Substitutions in a nanobody designed against a CVNH domain-containing protein

The target was a CVNH domain-containing protein from Halomonadaceae.

Target sequence: MKAIKVAANAAVLGTCLVSISVGAQQVPRFNVEAHCEQVASISGDSSNMLYNSCIDIEQTAYSGLKGQWSSLPANIQNHCRDVASVTGPGSYSLLESCVDMEVSAGNNRSEFSFD

Starting nanobody sequence: EVKLVESGGGLVQPGGSLRLSCAASGFTGVFDIMGWYRQTPGKQRDLVADITIYGKAYYGDSVKGRFTISRDNTKNTVYLQMNSLKPEDTAVYYCAAITLTVEPTIYWGQGTQVTVSS

A model of the two together, with the target as the first chain:
Amino acid sequence: MKAIKVAANAAVLGTCLVSISVGAQQVPRFNVEAHCEQVASISGDSSNMLYNSCIDIEQTAYSGLKGQWSSLPANIQNHCRDVASVTGPGSYSLLESCVDMEVSAGNNRSEFSFD
Amino acid sequence: EVKLVESGGGLVQPGGSLRLSCAASGFTGVFDIMGWYRQTPGKQRDLVADITIYGKAYYGDSVKGRFTISRDNTKNTVYLQMNSLKPEDTAVYYCAAITLTVEPTIYWGQGTQVTVSS
């Protein structure tokens, strides 16, 4: 009887890995440079200063998202990934903004009443 | 509707100082980038300085060390402190605000005249 339980527990390595392995997704990879090239040209001719400002914003947003992404519910991850990249290369500033709004809304769920 | 209103322009002697202000209304967020452009007749608007939502500032070479940009995110307001003004700084100065959405958008003020003349 003890040997059978030990063999069954040895097979549990797969189930422990399965229960842990469904963990956090990594932050999406966006083509930030393509995004910031679009931003750099928003006022006419391309601007290196505006490109650098865009990169600074995107880098800061990305760094902040790395710290919280794995703890987000999967529905928020999937929704905000789609919002941030729906028609372009994607933006971490937009991704972070979406995440912040979704988390805030989740903490303040509204109730409907027929009264 | 987003509106940007500049103030603080005027006539000043070479070596003088001016402080430009630009207040935004009609926007329920904080702009990702705010900045100042300037334009002389017959030329494109040139980016003078901008500042990110995180407070990182960038300057054109001709104004670096003389101009200081700052912003107050609680008031959606950007400022340009212009010191050691030169005749070549004479231009219409435009406030700009940028949102980094799926379609990045720039909003412009109507401009304020800065004239540096002896």
């Amino acid at each position: 009887m003890k040997a059978i339980k030990v063999a069954a527990n040895a097979a549990v390595l797969g189930t422990c890995l399965v229960s842990i392995s469904v963990g956090a997704q990594q932050v999406p990879r966006f083509n930030v440079e393509a995004h910031c090239e679009q931003v750099a040209s928003i006022s006419g001719d391309s601007s290196n200063m505006l490109y650098n400002s865009c990169i600074d914003i995107e880098q800061t947003a990305y760094s902040g998202l790395k710290g919280q992404w794995s703890s987000l519910p999967a529905n928020i991850q999937n929704h905000c990934r789609d919002v941030a990249s729906v028609t372009g290369p994607g933006s971490y500033s937009l991704l972070e903004s979406c995440v912040d709004m979704e988390v805030s809304a989740g903490n303040n769920r509204s109730e409907f009443s027929f009264d | 509707e987003v509106k940007l209103v500049e103030s603080g322009g005027g006539l000043v002697q070479p070596g003088g100082s001016l402080r430009l202000s630009c207040a935004a209304s009609g926007f329920t967020g904080v702009f990702d980038i705010m900045g100042w452009y300037r334009q002389t007749p017959g030329k494109q608007r040139d980016l003078v300085a901008d500042i990110t939502i995180y407070g990182k500032a960038y300057y054109g070479d001709s104004v670096k060390g003389r101009f200081t940009i700052s912003r107050d995110n609680t008031k959606n307001t950007v400022y340009l402190q212009m010191n050691s003004l030169k005749p070549e700084d004479t231009a219409v100065y435009y406030c700009a605000a940028i949102t980094l959405t799926v379609e990045p958008t720039i909003y412009w003020g109507q401009g304020t005249q800065v004239t540096v003349s002896s």

Every structure here was predicted, and every binding outcome was inferred from those predictions rather than measured.

Mutant 1. The substitution D32M replaced an aspartate in the nanobody's CDR1 that only grazed target I57 and S93. It was predicted to impair binding severely, so the starting design remained the incumbent, the best design so far. The mutant could not be placed reliably on the target, and the aspartate's faint contacts did not explain so large a loss.

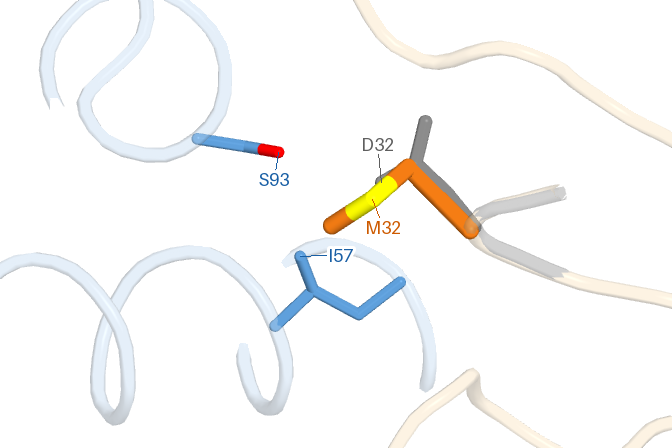
D32M is overlaid on the earlier design's pose, with the old side chain in gray, the new one in orange, and target I57 and S93 in blue. In every panel, a dashed line is a polar contact in that particular model; the discussion ignores those that don't recur across predictions.

Mutant 2. Y54L and Y59F changed CDR2, where Y54 rested against target I57 and T60 and Y59 just brushed target M49. The pair ranked far lower than the incumbent. No trustworthy binding arrangement emerged, and the effect of removing the Y54 ring could not be separated from that of removing the Y59 hydroxyl.

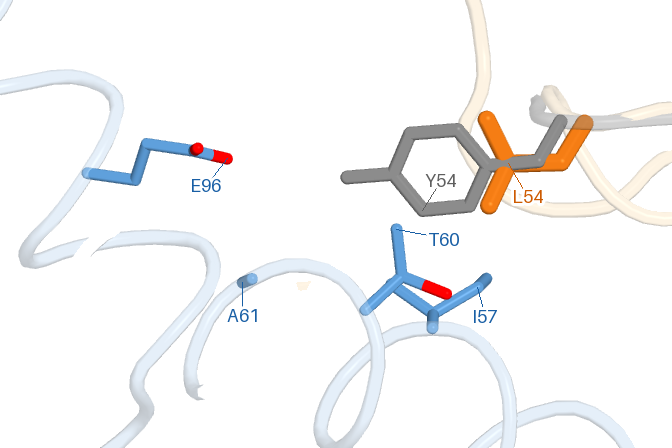
Y54L is shown with target I57, T60, A61 and E96.

Mutant 3. Y54V, on its own, replaced the same CDR2 tyrosine that lay against target I57 and T60. The modelled interaction got weaker. Valine scarcely reached target T60, although binder Y58 gained a hydrogen bond to target D56. A short, branched side chain probably could not cover the helix surface as the broad ring had.

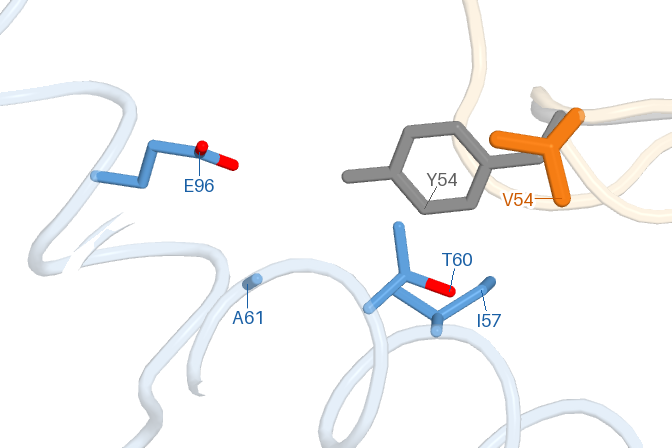
Y54V appears beside target I57, T60, A61 and E96.

Mutant 4. V102I and P104I altered CDR3, where V102 made glancing contact with target T87 and L94 and P104 sat against target V39. Together they were predicted to improve binding, and this mutant became the incumbent. I102 nestled against target V86 and L94, while I104 kept target V39 and added I42. The larger side chains probably buried more nonpolar surface, though neither substitution could be credited alone.

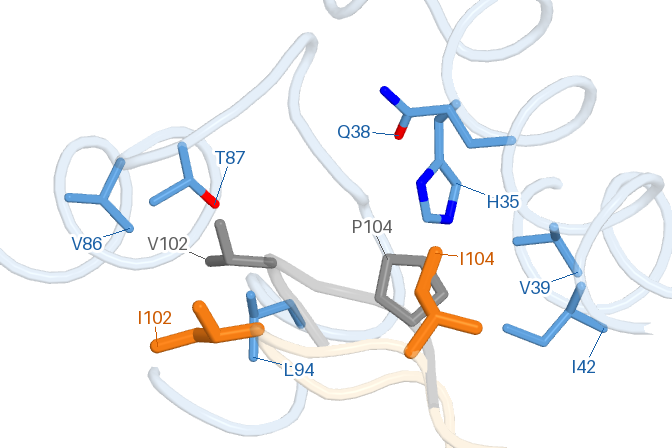
V102I and P104I are shown among target H35, Q38, V39, I42, V86, T87 and L94.

Mutant 5. D50H and Y58Q both fell in CDR2. D50 had hydrogen-bonded to target S53, and Y58 had covered target M49, N52 and S53 while bonding to the N52 backbone. The combination was computed to be strongly unfavorable. H50 leaned on target L50, Q58 touched target N52 and hydrogen-bonded to D56, and binder Y54 gained a bond to target E96. Meanwhile, framework residues Y37 and W108 lost their hold on target S43. Those distant losses suggested that the nanobody had shifted, at a cost the new bonds did not repay.

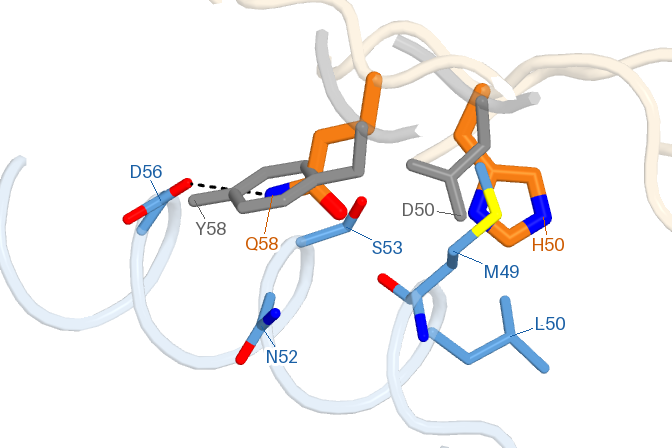
D50H and Y58Q are drawn with target M49, L50, N52, S53 and D56.

Mutant 6. I33L changed a CDR1 residue seated on target L50, S53 and I57, while T52N changed a CDR2 residue that touched target S53 and I57 and hydrogen-bonded to D56. These substitutions were predicted to destabilize the complex greatly, and the nanobody's placement became uncertain. Both original side chains branch next to the backbone, a shape that may have suited this helix.

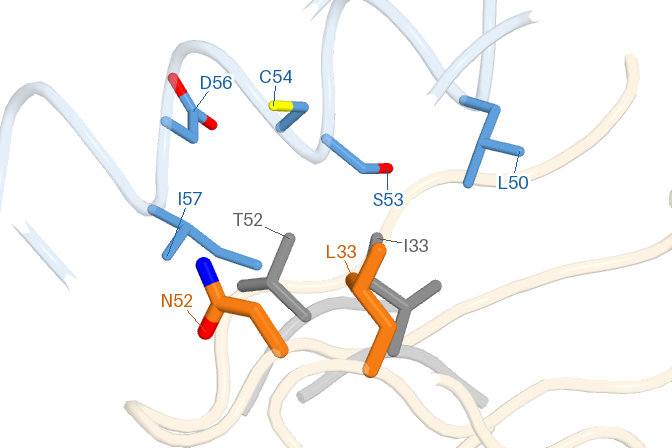
I33L and T52N are shown near target L50, S53, C54, D56 and I57.

Mutant 7. Y54M and Y58Q replaced the CDR2 tyrosines that covered target I57 and T60 and target M49, N52 and S53, respectively. Y58 also bonded to the target's N52 backbone. The mutant ranked far lower, and its contacts could not be assigned with confidence. Flexible chains were perhaps poor replacements for rigid, flat rings.

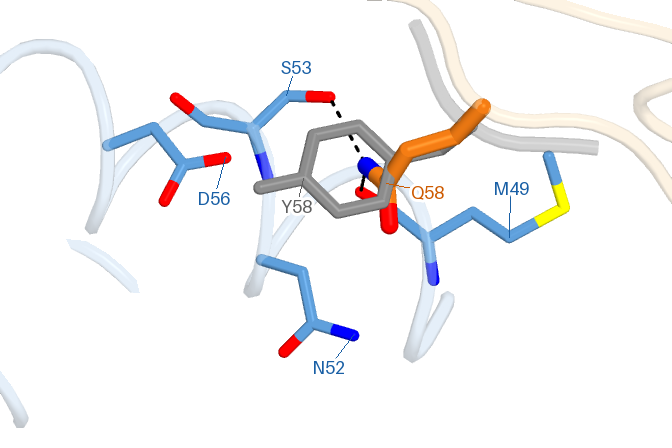
Y58Q is pictured with target M49, N52, S53 and D56.

Mutant 8. L100F replaced a CDR3 leucine in contact with target V39 and I57. The modelled interaction got stronger, and F100 was carried forward. The ring kept those partners and also reached target H35, C54 and S93. Elsewhere, binder D32 and Y54 gained hydrogen bonds to target S93 and E96, respectively, and binder I98 met target I42. Phenylalanine probably filled a space among the target's helices that leucine had left partly empty, helping the surrounding loops settle.

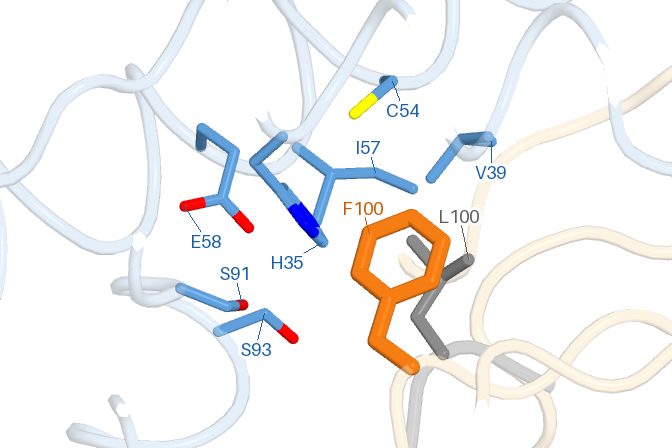
L100F is shown among target H35, V39, C54, I57, E58, S91 and S93.

Mutant 9. F100Y added a hydroxyl to the CDR3 ring touching target H35, V39, C54, I57 and S93, and I104L reshaped a side chain now touching target H35, Q38, V39 and I42. The pair was computed to be unfavorable. Y100 lost target C54 and I57, and L104 lost target H35. The hydroxyl may have been hard to bury, though the altered branching at binder position 104 could also have contributed.

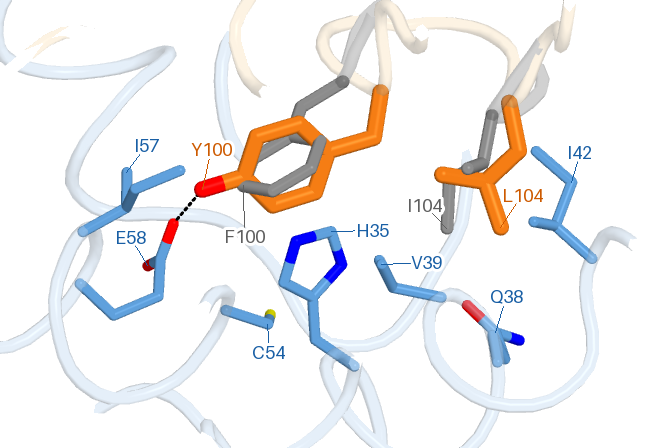
F100Y and I104L appear with target H35, Q38, V39, I42, C54, I57 and E58.

Mutant 10. F100Y was next paired with I106Y, changing both that same ring and a CDR3 isoleucine resting on target I42. Predicted binding was badly impaired, with no dependable model of the complex. Extra bulk and polarity may have crowded CDR3, but there were no contacts to confirm this.

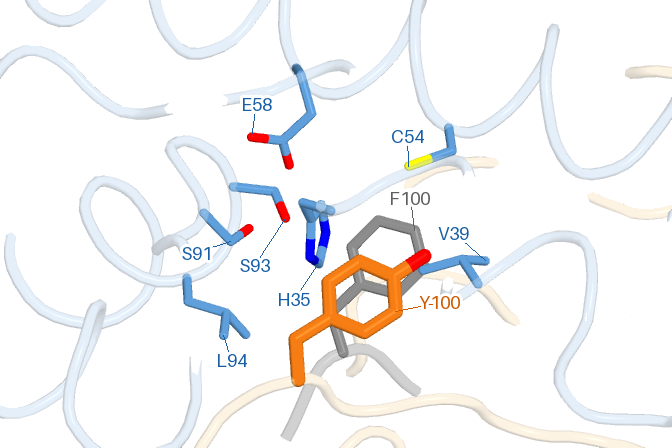
F100Y is drawn with target H35, V39, C54, E58, S91, S93 and L94.

Mutant 11. I33L and I106T replaced the CDR1 isoleucine on target L50, S53 and I57 and the CDR3 isoleucine on target I42. The modelled interaction became much weaker. L33 lost target L50, T106 only skimmed target I42, and binder Y58 lost its bond to the target's N52 backbone. Reduced nonpolar contact at either site or both was the likely cause.

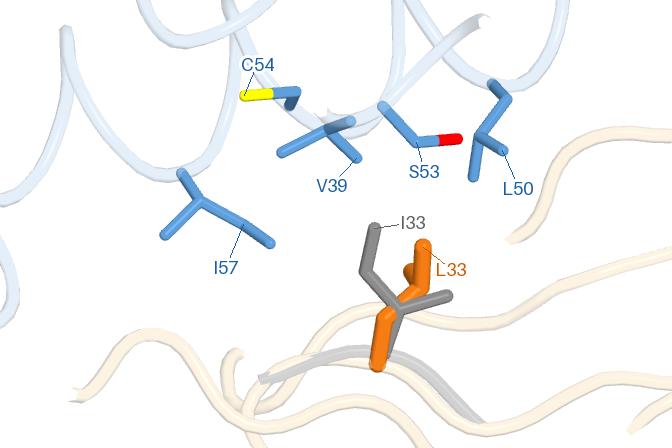
I33L is shown beside target V39, L50, S53, C54 and I57.

Mutant 12. Y58F removed the hydroxyl from the CDR2 tyrosine that touched target N52 and S53 and bonded to the N52 backbone, while I106E replaced the CDR3 residue on target I42. The mutant ranked far below the incumbent and found no well-defined position on the target. Placing a charge beside a nonpolar side chain was plausibly costly, as was losing the hydroxyl.

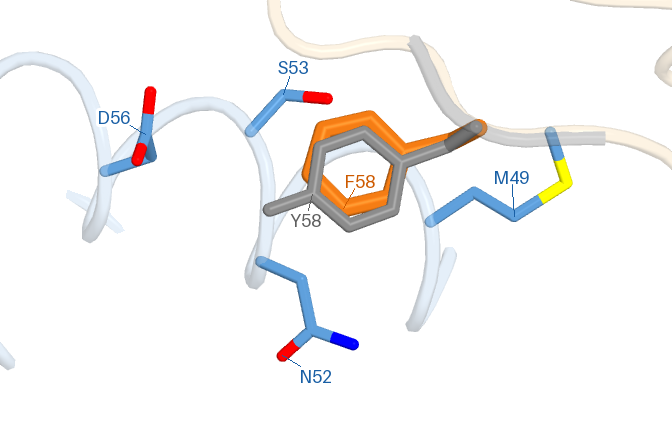
Y58F is superimposed on the earlier design's pose, near target M49, N52, S53 and D56.

Mutant 13. D32G removed the CDR1 side chain hydrogen-bonded to target S93, and Y54N replaced the CDR2 ring that covered target I57 and T60 and bonded to E96. The pair was predicted to destabilize the complex markedly. G32 merely grazed target I57, while N54 touched target T60 and hydrogen-bonded to it and to D56. Binder T52 gained contact with target D56, but binder F100 lost target H35. The new polar contacts apparently did not make up for the ring and the original bonds.

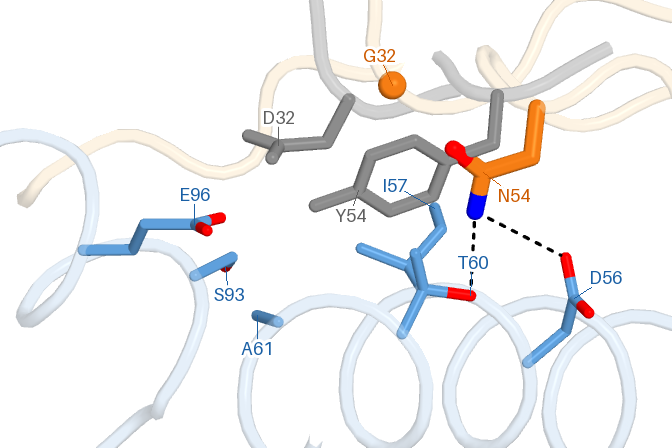
D32G and Y54N are shown with target D56, I57, T60, A61, S93 and E96.

Mutant 14. T101F and I104W put aromatic residues into CDR3, where T101 brushed target T87 and I104 lay along target H35, Q38, V39 and I42. The change was computed to be highly unfavorable. F101 found no lasting partner, and W104 kept only target H35 and V39. Binder F100 also lost target H35 and C54, and binder I102 lost target V86, suggesting that the added bulk had displaced the loop.

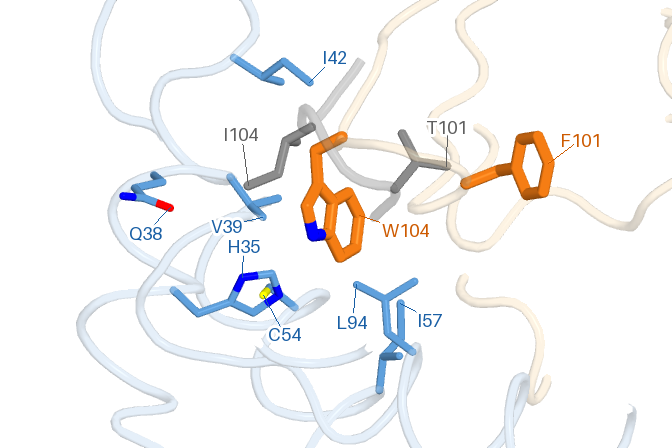
T101F and I104W appear with target H35, Q38, V39, I42, C54, I57 and L94.

Mutant 15. E103P changed a CDR3 residue with no consistent target contact, and I106L changed the one resting on target I42. They were predicted to stabilize the complex, and both joined the incumbent. P103 still had no steady partner, but L106 reached target S43 as well as I42, and binder I102 picked up contact with target L94 again. Proline may have stiffened the loop in a useful shape, or leucine may simply have fitted better.

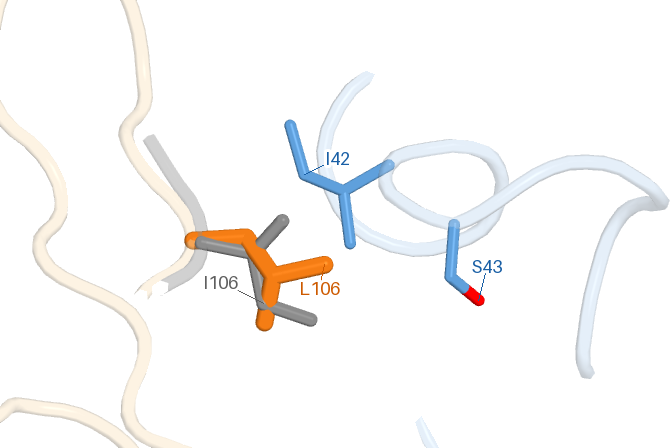
I106L is shown next to target I42 and S43.

Mutant 16. Y58K replaced the CDR2 ring over target M49, N52 and S53, and I104L replaced the CDR3 isoleucine along target H35, Q38, V39 and I42. The modelled interaction weakened sharply, leaving no reliable structure to inspect. The result echoed earlier mutants that lacked Y58 or carried L104, but neither change was ever isolated.

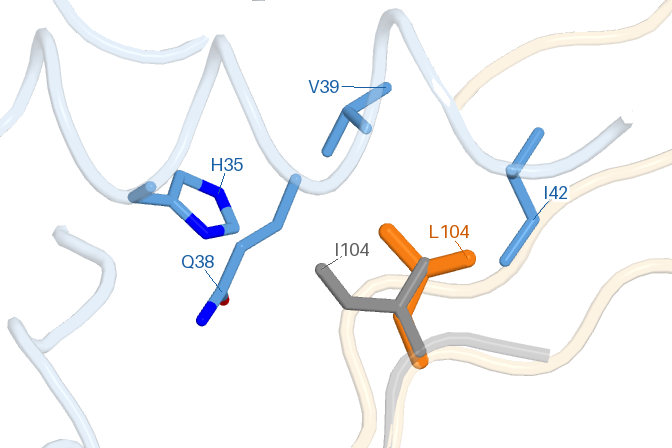
I104L is laid over the earlier design's pose, with target H35, Q38, V39 and I42.

Mutant 17. D50N turned the CDR2 aspartate that hydrogen-bonded to target S53 into a neutral amide. This substitution alone was predicted to impair binding severely, and the complex could not be modelled with confidence. Because the residues are nearly the same size, the carboxylate's charge or its strength as a hydrogen-bond acceptor probably mattered, which also fitted the mutant carrying D50H.

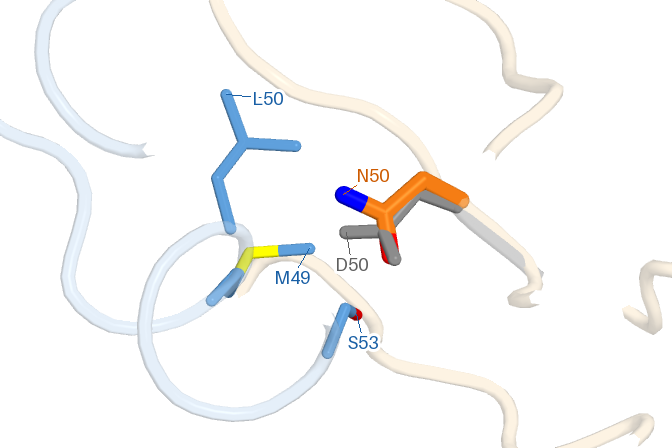
D50N is overlaid on the earlier design's pose, beside target M49, L50 and S53.

Mutant 18. T101G removed a CDR3 side chain that had no persistent contact with the target. The mutant ranked about level with the incumbent, which was kept. Glycine made no steady contact either, so the threonine side chain probably contributed little.

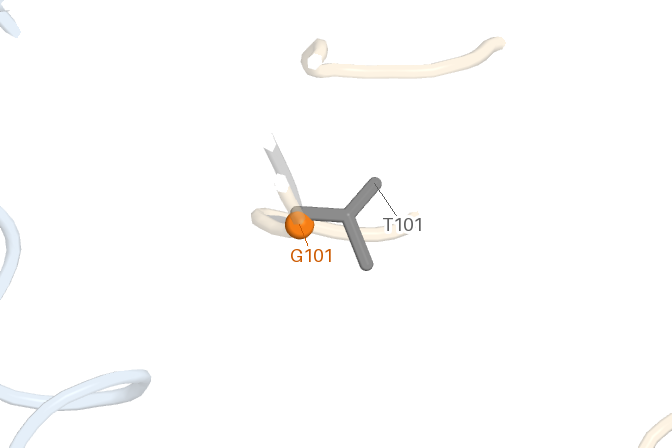
T101G is shown with no target residue near enough to be drawn.

The best design overall was mutant 15, which carried L100F, V102I, E103P, P104I and I106L, all in CDR3. It ranked far higher than the starting design, and its interface was predicted with confidence.

Final nanobody sequence: EVKLVESGGGLVQPGGSLRLSCAASGFTGVFDIMGWYRQTPGKQRDLVADITIYGKAYYGDSVKGRFTISRDNTKNTVYLQMNSLKPEDTAVYYCAAITFTIPITLYWGQGTQVTVSS

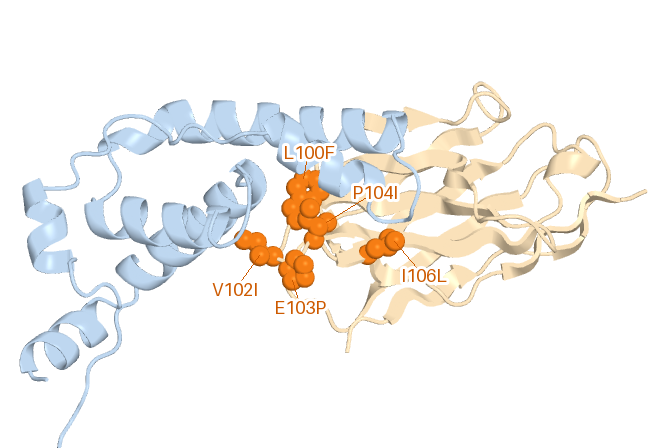
The whole final complex is shown with the target in pale blue, the binder in pale orange, and side chains that differ from the start as orange spheres.

Against this target, the predictions favored a closely fitted, nonpolar CDR3. The clearest case was phenylalanine at binder position 100, against target H35, V39, C54 and I57. Supported by paired substitutions were isoleucine at 102 for target V86, T87 and L94, isoleucine at 104 for target H35, Q38, V39 and I42, and leucine at 106 for target I42 and S43, accompanied by proline at 103.

Outside CDR3, they favored keeping the original residues, most directly the carboxylate of binder D50 for target S53 and the tyrosine of binder Y54 for target I57, T60 and E96. Binder D32 was also best kept, and ended up bonded to target S93. Paired substitutions gave less direct support for binder I33, T52 and Y58 along the target helix spanning M49 to I57.

The predictions argued against neutralizing binder D50 or shrinking Y54. With less certainty about the individual culprit, they also disfavored replacing Y58, adding a hydroxyl at 100, placing leucine or tryptophan at 104, and putting a polar or charged residue at 106.